Mutations in a nanobody directed at a PqqD family protein

The surface that the nanobody covers on its target, a PqqD family protein from a Bacteroidales bacterium, joins an exposed β-strand to a neighbouring helix bearing hydrophobic side chains and lysines. All structures and binding effects described here are computed, and none is measured.

Target sequence: MTSIFNPDTIFQRQKEVVFTFLDHEIMLLNPQTGQYYSFNKVGAYIWELLAKPTSYNELIVSLQAKFDVEKEKCETDTKKFLTLLLDKHLIEIA

Starting nanobody: QVQLQESGGGLVQPGGSLRLSCAASGTIFSRYDMGWYRQAPGKERELVASIYTINMLEYAESVEGRFTISRDNVKNTLYLQMNSLKPEDTAMYYCRDDDDSSWGQGTQVTVSS

This is the structural model for those sequences.
Amino acid sequence: MTSIFNPDTIFQRQKEVVFTFLDHEIMLLNPQTGQYYSFNKVGAYIWELLAKPTSYNELIVSLQAKFDVEKEKCETDTKKFLTLLLDKHLIEIA
Amino acid sequence: QVQLQESGGGLVQPGGSLRLSCAASGTIFSRYDMGWYRQAPGKERELVASIYTINMLEYAESVEGRFTISRDNVKNTLYLQMNSLKPEDTAMYYCRDDDDSSWGQGTQVTVSS
Repeated sequence: MTSIFNPDTIFQRQKEVVFTFLDHEIMLLNPQTGQYYSFNKVGAYIWELLAKPTSYNELIVSLQAKFDVEKEKCETDTKKFLTLLLDKHLIEIA
Repeated sequence: QVQLQESGGGLVQPGGSLRLSCAASGTIFSRYDMGWYRQAPGKERELVASIYTINMLEYAESVEGRFTISRDNVKNTLYLQMNSLKPEDTAMYYCRDDDDSSWGQGTQVTVSS
């Protein structure tokens, strides 16, 4: 799975996912699986960035600008999060 | 091997509440994805709620808004707060370490008038 995280890999939301923002958090429903999800403010921000198809590199740059985080930690956490989103069918590779 | 022990189940009337606990040994909860599952008689075991190391929460549609998963990383204990219980919530509830595929022995929840 690490090969899917090259800088140019494009991620996008699954169109069927229903979501709503509450303050700086988000609640999501995948109606195909019947599962609800809640993300913290970082995950909510990633979801906002994915309002349009967005490359892995663009995500990392935006996250570092927003949260003043070290690049290595940002990539480690983001890769785990994106893997979970893919596994849960909340996003897809375009 | 991690060992998981559930507690807090019991008999409760519809509309009542229960809090399940899962104590773990041999693991540090903050490093693992954890979840609560349930199995009613004659049905497959199903996910109820999960909590991930990256602070993502997951809930089955049938329990959203009524159940809350949480963990105490100091006590290495996973919790499931169950409110507004319905007869349909009757099941054996299991704690699971998602990374190690370890299961507890389960705690019975029975919702009946």

Numbering runs sequentially along each chain rather than following an antibody scheme. The binder's CDR2 loop lies along the target strand around Y36 and S38 and reaches the helix at K80, F81, L84 and K88. Each round mutates the binder and is compared with the baseline, the best design so far. Mutations come in pairs, so their individual effects remain uncertain.

Round 1 makes N55→P and E58→Q in CDR2. N55 rests on target N40, while E58 hydrogen-bonds to target Q35 and Y37 and forms a salt bridge with K88. Predicted binding decreases sharply. No reliable complex emerges, perhaps because glutamine lacks the charge for the salt bridge and proline restricts the loop.

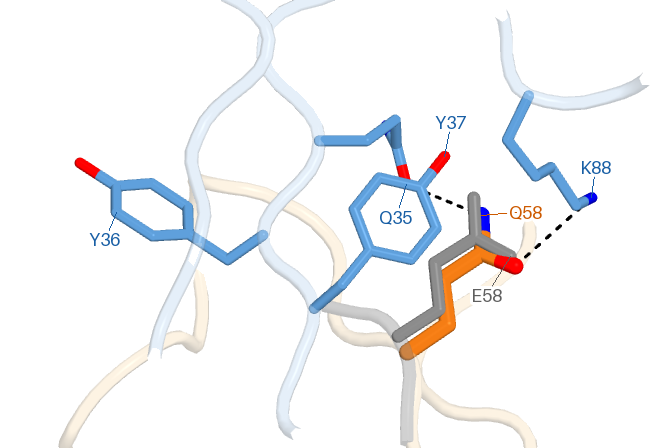
Binder E58→Q beside target Q35, Y37 and K88, with the old side chain gray, the new one orange and target residues blue. Here and below, any dashes link polar atoms that lie close in one sampled model; the text follows the consensus of the predictions, so the two can differ.

Round 2 introduces T53→V and N55→D in CDR2, where T53 hydrogen-bonds to target K80 and N55 touches target N40. Modelled binding is far better, and this variant becomes the baseline. V53 packs against target D77, K80 and F81, while D55 only grazes S38 and N40. Binder I54 leaves target K80 and L84, gaining contact with V42 and a backbone hydrogen bond to N40, and binder M56 reaches target L85. Replacing a hydroxyl with a methyl plausibly helps the loop settle against the helix, though either mutation could be responsible.

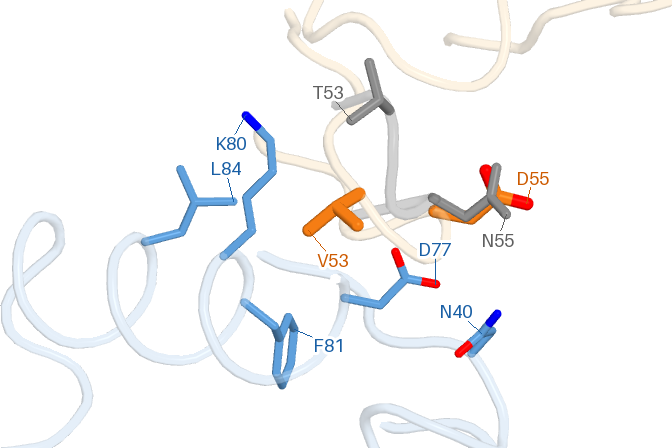
Binder T53→V and N55→D with target N40, D77, K80 and F81.

Round 3 combines E58→S with Y59→K. E58 holds target Q35, Y37 and K88, and Y59 pairs backbone to backbone with target Y36. Predicted affinity sinks far below the baseline, and the binder's placement becomes uncertain. Lysine can still make the backbone bond, so the short, uncharged serine is the likelier cause.

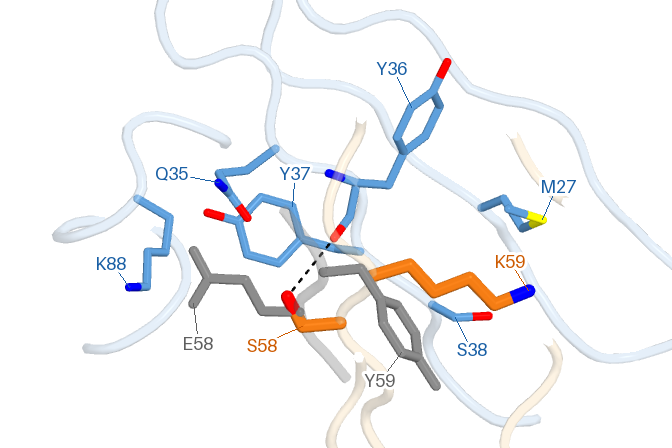
Binder E58→S and Y59→K with target Q35, Y36, Y37 and K88.

Round 4 brings in D55→W, at a light contact with target S38 and N40, and Y59→P, at the backbone bond to target Y36. The nanobody is expected to become a much weaker binder, with no dependable pose. Proline has no amide hydrogen and may disrupt strand pairing, while tryptophan may crowd the loop.

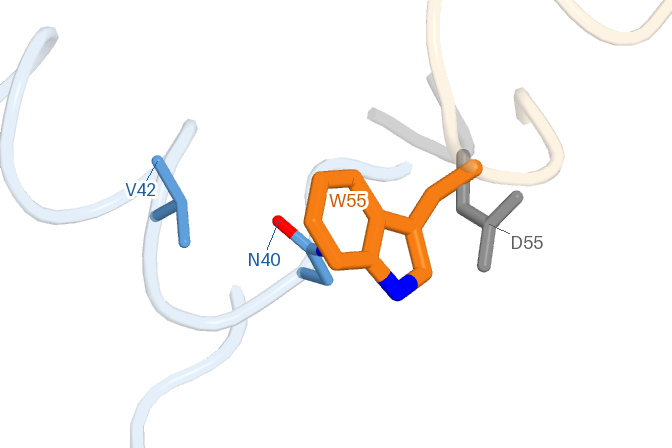
Binder D55→W, laid onto the baseline pose, near target N40 and V42.

Round 5 tests Y52→R and L57→Q in CDR2. Y52 lies against target L84 and hydrogen-bonds to K88, and L57 meets target S38 through both backbone and side chain. In silico, the pair lowers affinity greatly. Q57 keeps those contacts and R52 still touches L84, but its positive charge sits near K88, a likely source of repulsion. The losses include the hydrogen bond from binder E58 to target Y37 and a salt bridge from D99, in CDR3, to target K80.

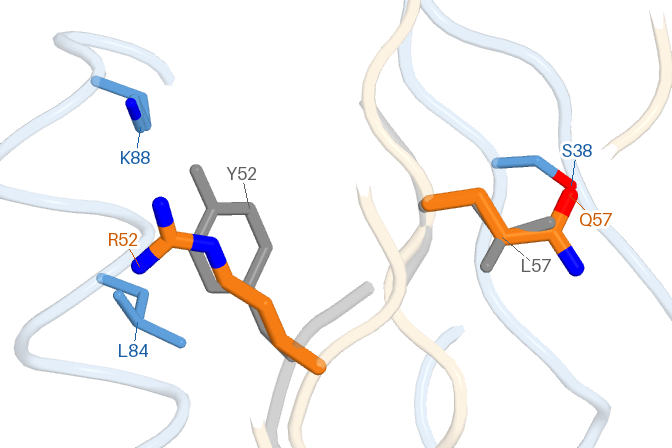
Binder Y52→R and L57→Q with target S38, L84 and K88.

Round 6 makes V53→I, against target D77, K80 and F81, and L57→I, against target S38. The likely result is a large loss of affinity. I53 touches only K80, and I57 retains the backbone bond without the side-chain packing. Binder E58 also loses its bond to target Q35, and D99 its salt bridge. Shape seems to matter here, since both replacements remain hydrophobic.

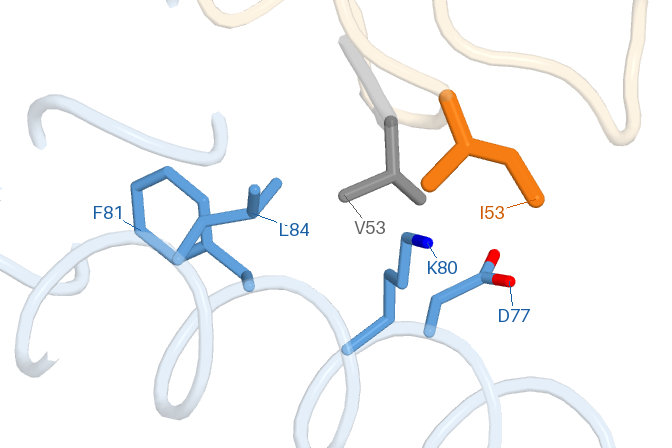
Binder V53→I with target D77, K80, F81 and L84.

Round 7 pairs Y52→G with V53→F, changing the residues that cover target L84 and K88 and target D77, K80 and F81, respectively. Computed binding falls steeply, and no convincing complex forms. Glycine gives up the tyrosine's contacts, and phenylalanine may be too large for the valine's place.

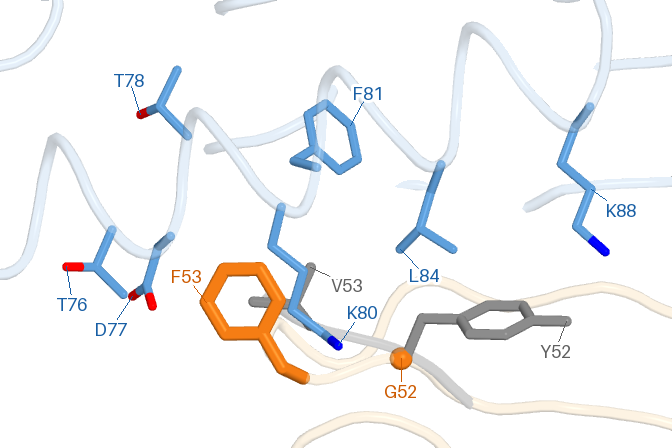
Binder Y52→G and V53→F, laid onto the baseline pose, with target D77, K80, F81, L84 and K88.

Round 8 introduces D33→S in CDR1 together with E58→S. D33 forms a salt bridge with target K80, and E58 forms one with K88 alongside its bonds to Q35 and Y37. Predicted binding is far worse than the baseline's, without a trustworthy pose. Both lysines lose an acidic partner, which probably explains the result.

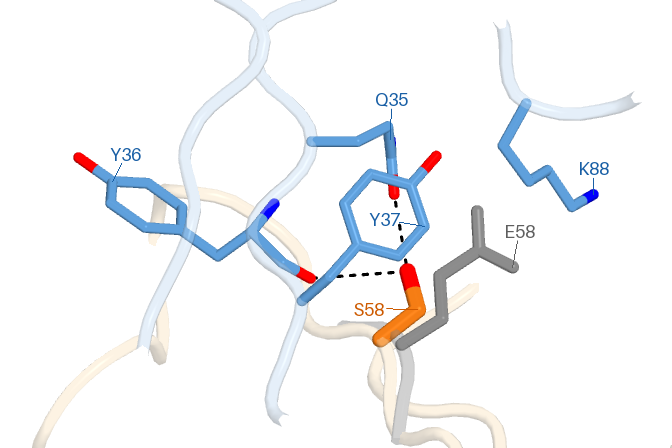
Binder E58→S with target Q35, Y36, Y37 and K88.

Round 9 makes Y52→W, beside target L84 and K88, and V53→H, beside target D77, K80 and F81. Affinity probably drops well below the baseline, and the binding mode is unresolved. Tryptophan lacks the tyrosine hydroxyl, and histidine puts a polar ring where a small aliphatic group packed, so either could disturb the fit.

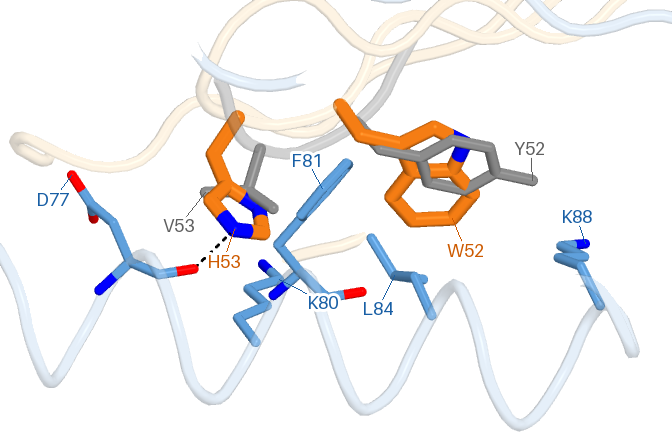
Binder Y52→W and V53→H with target D77, K80, F81, L84 and K88.

Round 10 combines I54→A with L57→I. I54 packs against target V42, D77 and F81 and bonds through its backbone to N40, while L57 lies on target S38. The modelled binder becomes much weaker and finds no settled position. Alanine probably leaves a hydrophobic gap, although L57→I also accompanied the loss in round 6.

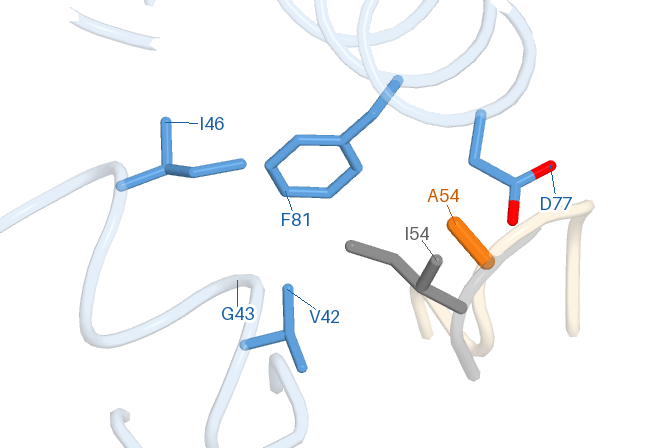
Binder I54→A with target V42, I46, D77 and F81.

Round 11 tests D55→K, at the slight contact with target S38 and N40, and D99→E, at the salt bridge with target K80. In silico, affinity falls heavily, and the complex cannot be placed reliably. The added positive charge may be unwelcome, or the longer acid may meet K80 poorly.

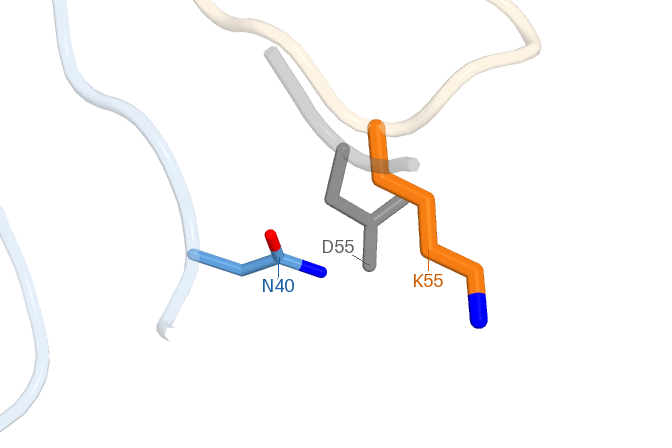
Binder D55→K beside target N40.

Round 12 introduces I54→L and M56→A in CDR2. I54 contacts target N40, V42, D77 and F81, while M56 spreads across target Y37, F39, F81, L84 and L85. A gain in affinity is predicted, and both mutations join the baseline. L54 keeps the isoleucine's contacts, whereas A56 touches only F39. The contacts alone do not explain the gain, though a smaller residue at 56 might let the loop seat more comfortably.

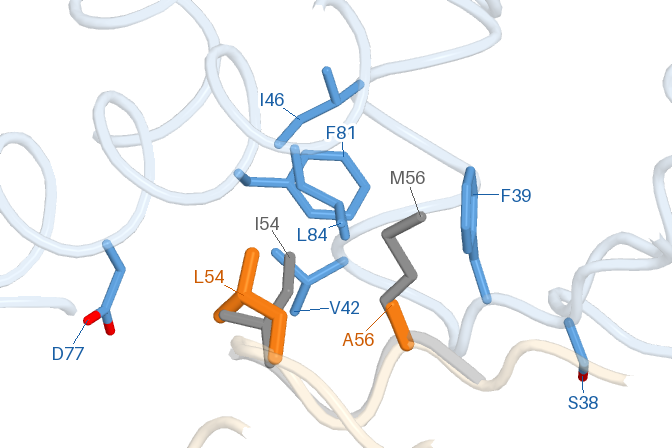
Binder I54→L and M56→A with target F39, V42, D77, F81 and L84.

Round 13 makes R31→L and D33→N in CDR1. R31 has no stable target contact, and D33 now only brushes target K80. Computed binding decreases substantially. Neither new residue holds a steady contact, binder E58 loses its bond to target Q35, and binder Y52 gains packing against K88. These small shifts leave the size of the loss unexplained.

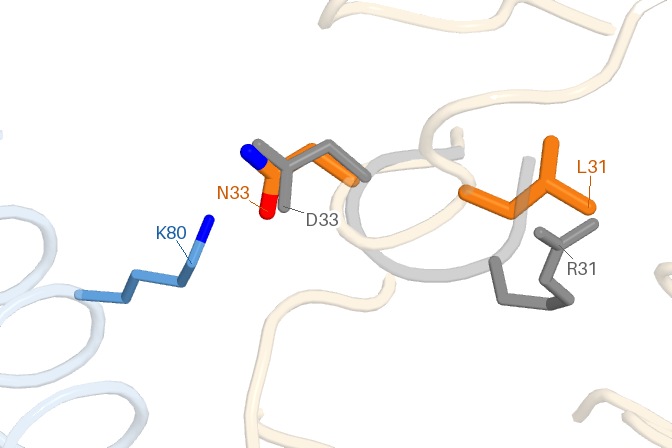
Binder R31→L and D33→N with target K80.

Round 14 pairs Y32→V, in CDR1 and scarcely touching target K80, with E58→P, which replaces the partner of target Q35, Y37 and K88. Modelled binding is much poorer than the baseline's, and the pose is uncertain. Proline removes the acid and may distort the paired strand, making it the stronger suspect.

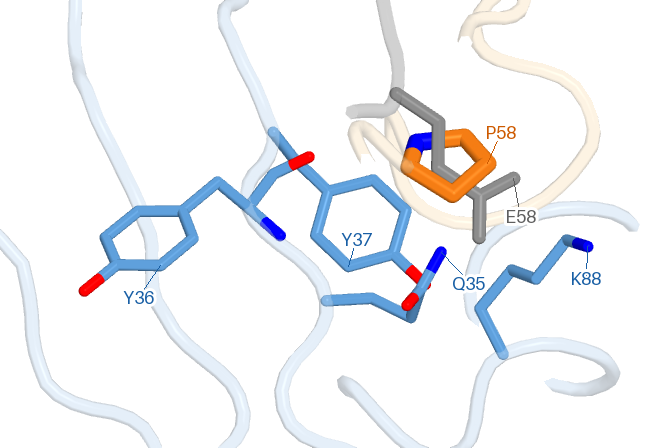
Binder E58→P, laid onto the baseline pose, with target Q35, Y37 and K88.

Round 15 brings in V53→M, against target D77, K80 and F81, and L57→R, against target S38. Predicted affinity sinks far below the baseline, with no credible complex. Methionine may overfill the valine's site, and arginine adds a long, charged side chain at the strand.

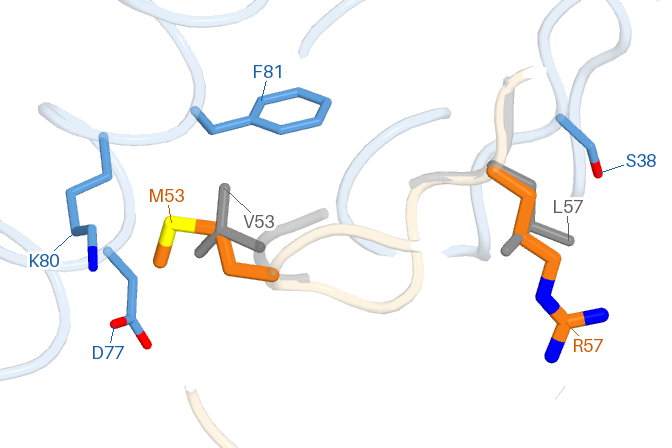
Binder V53→M and L57→R with target S38, D77, K80 and F81.

Round 16 combines D55→N, near target S38 and N40, with L57→W, on target S38. The nanobody is expected to bind far more weakly, and its position is ill defined. Asparagine at 55 was compatible with the starting complex, which points tentatively to the bulk of tryptophan.

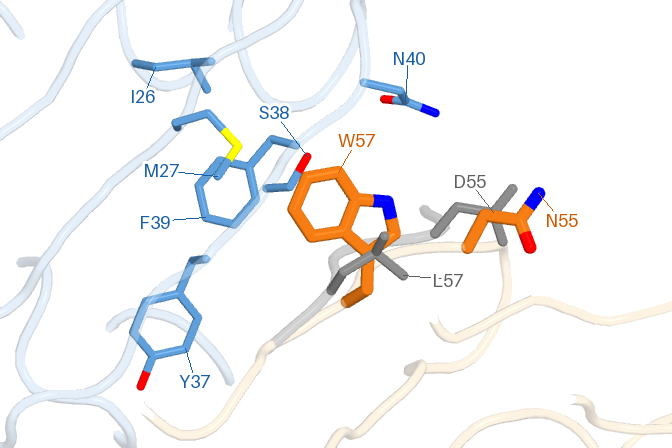
Binder D55→N and L57→W, laid onto the baseline pose, with target M27, S38 and N40.

The best design is that of round 12, carrying T53→V, I54→L, N55→D and M56→A. Its interface is modelled with confidence, and its predicted binding is far better than that of the starting nanobody.

Final nanobody: QVQLQESGGGLVQPGGSLRLSCAASGTIFSRYDMGWYRQAPGKERELVASIYVLDALEYAESVEGRFTISRDNVKNTLYLQMNSLKPEDTAMYYCRDDDDSSWGQGTQVTVSS

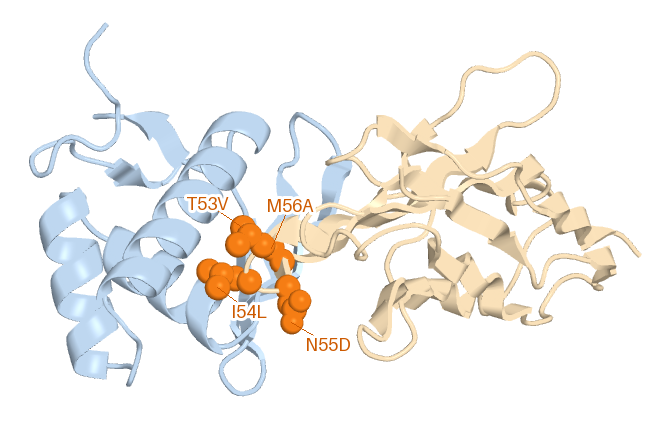
The final complex, with the target pale blue, the binder pale orange and side chains that differ from the start as orange spheres.

Against this target, the predictions favor an interface carried by CDR2. Binder L57, Y59 and framework E61 pair through their backbones with target S38, Y36 and G34, and framework E64 rests on Y36. Toward the helix, the preferred side chains are a compact valine at binder position 53 and a leucine at 54, which together cover target V42, D77, K80 and F81. Alanine suffices at 56 beside that leucine, and aspartate is accommodated at 55. Target K88 is best met by binder Y52 and E58, the glutamate also bonding to target Q35 and Y37.

Allowing for the pairing of mutations, the predictions argue against enlarging binder position 53, shrinking 54 to alanine, replacing L57 or E58, placing proline in the paired strand, and bringing positive charge near target K88. They also favor keeping the binder's acids at 33 and 99, near target K80.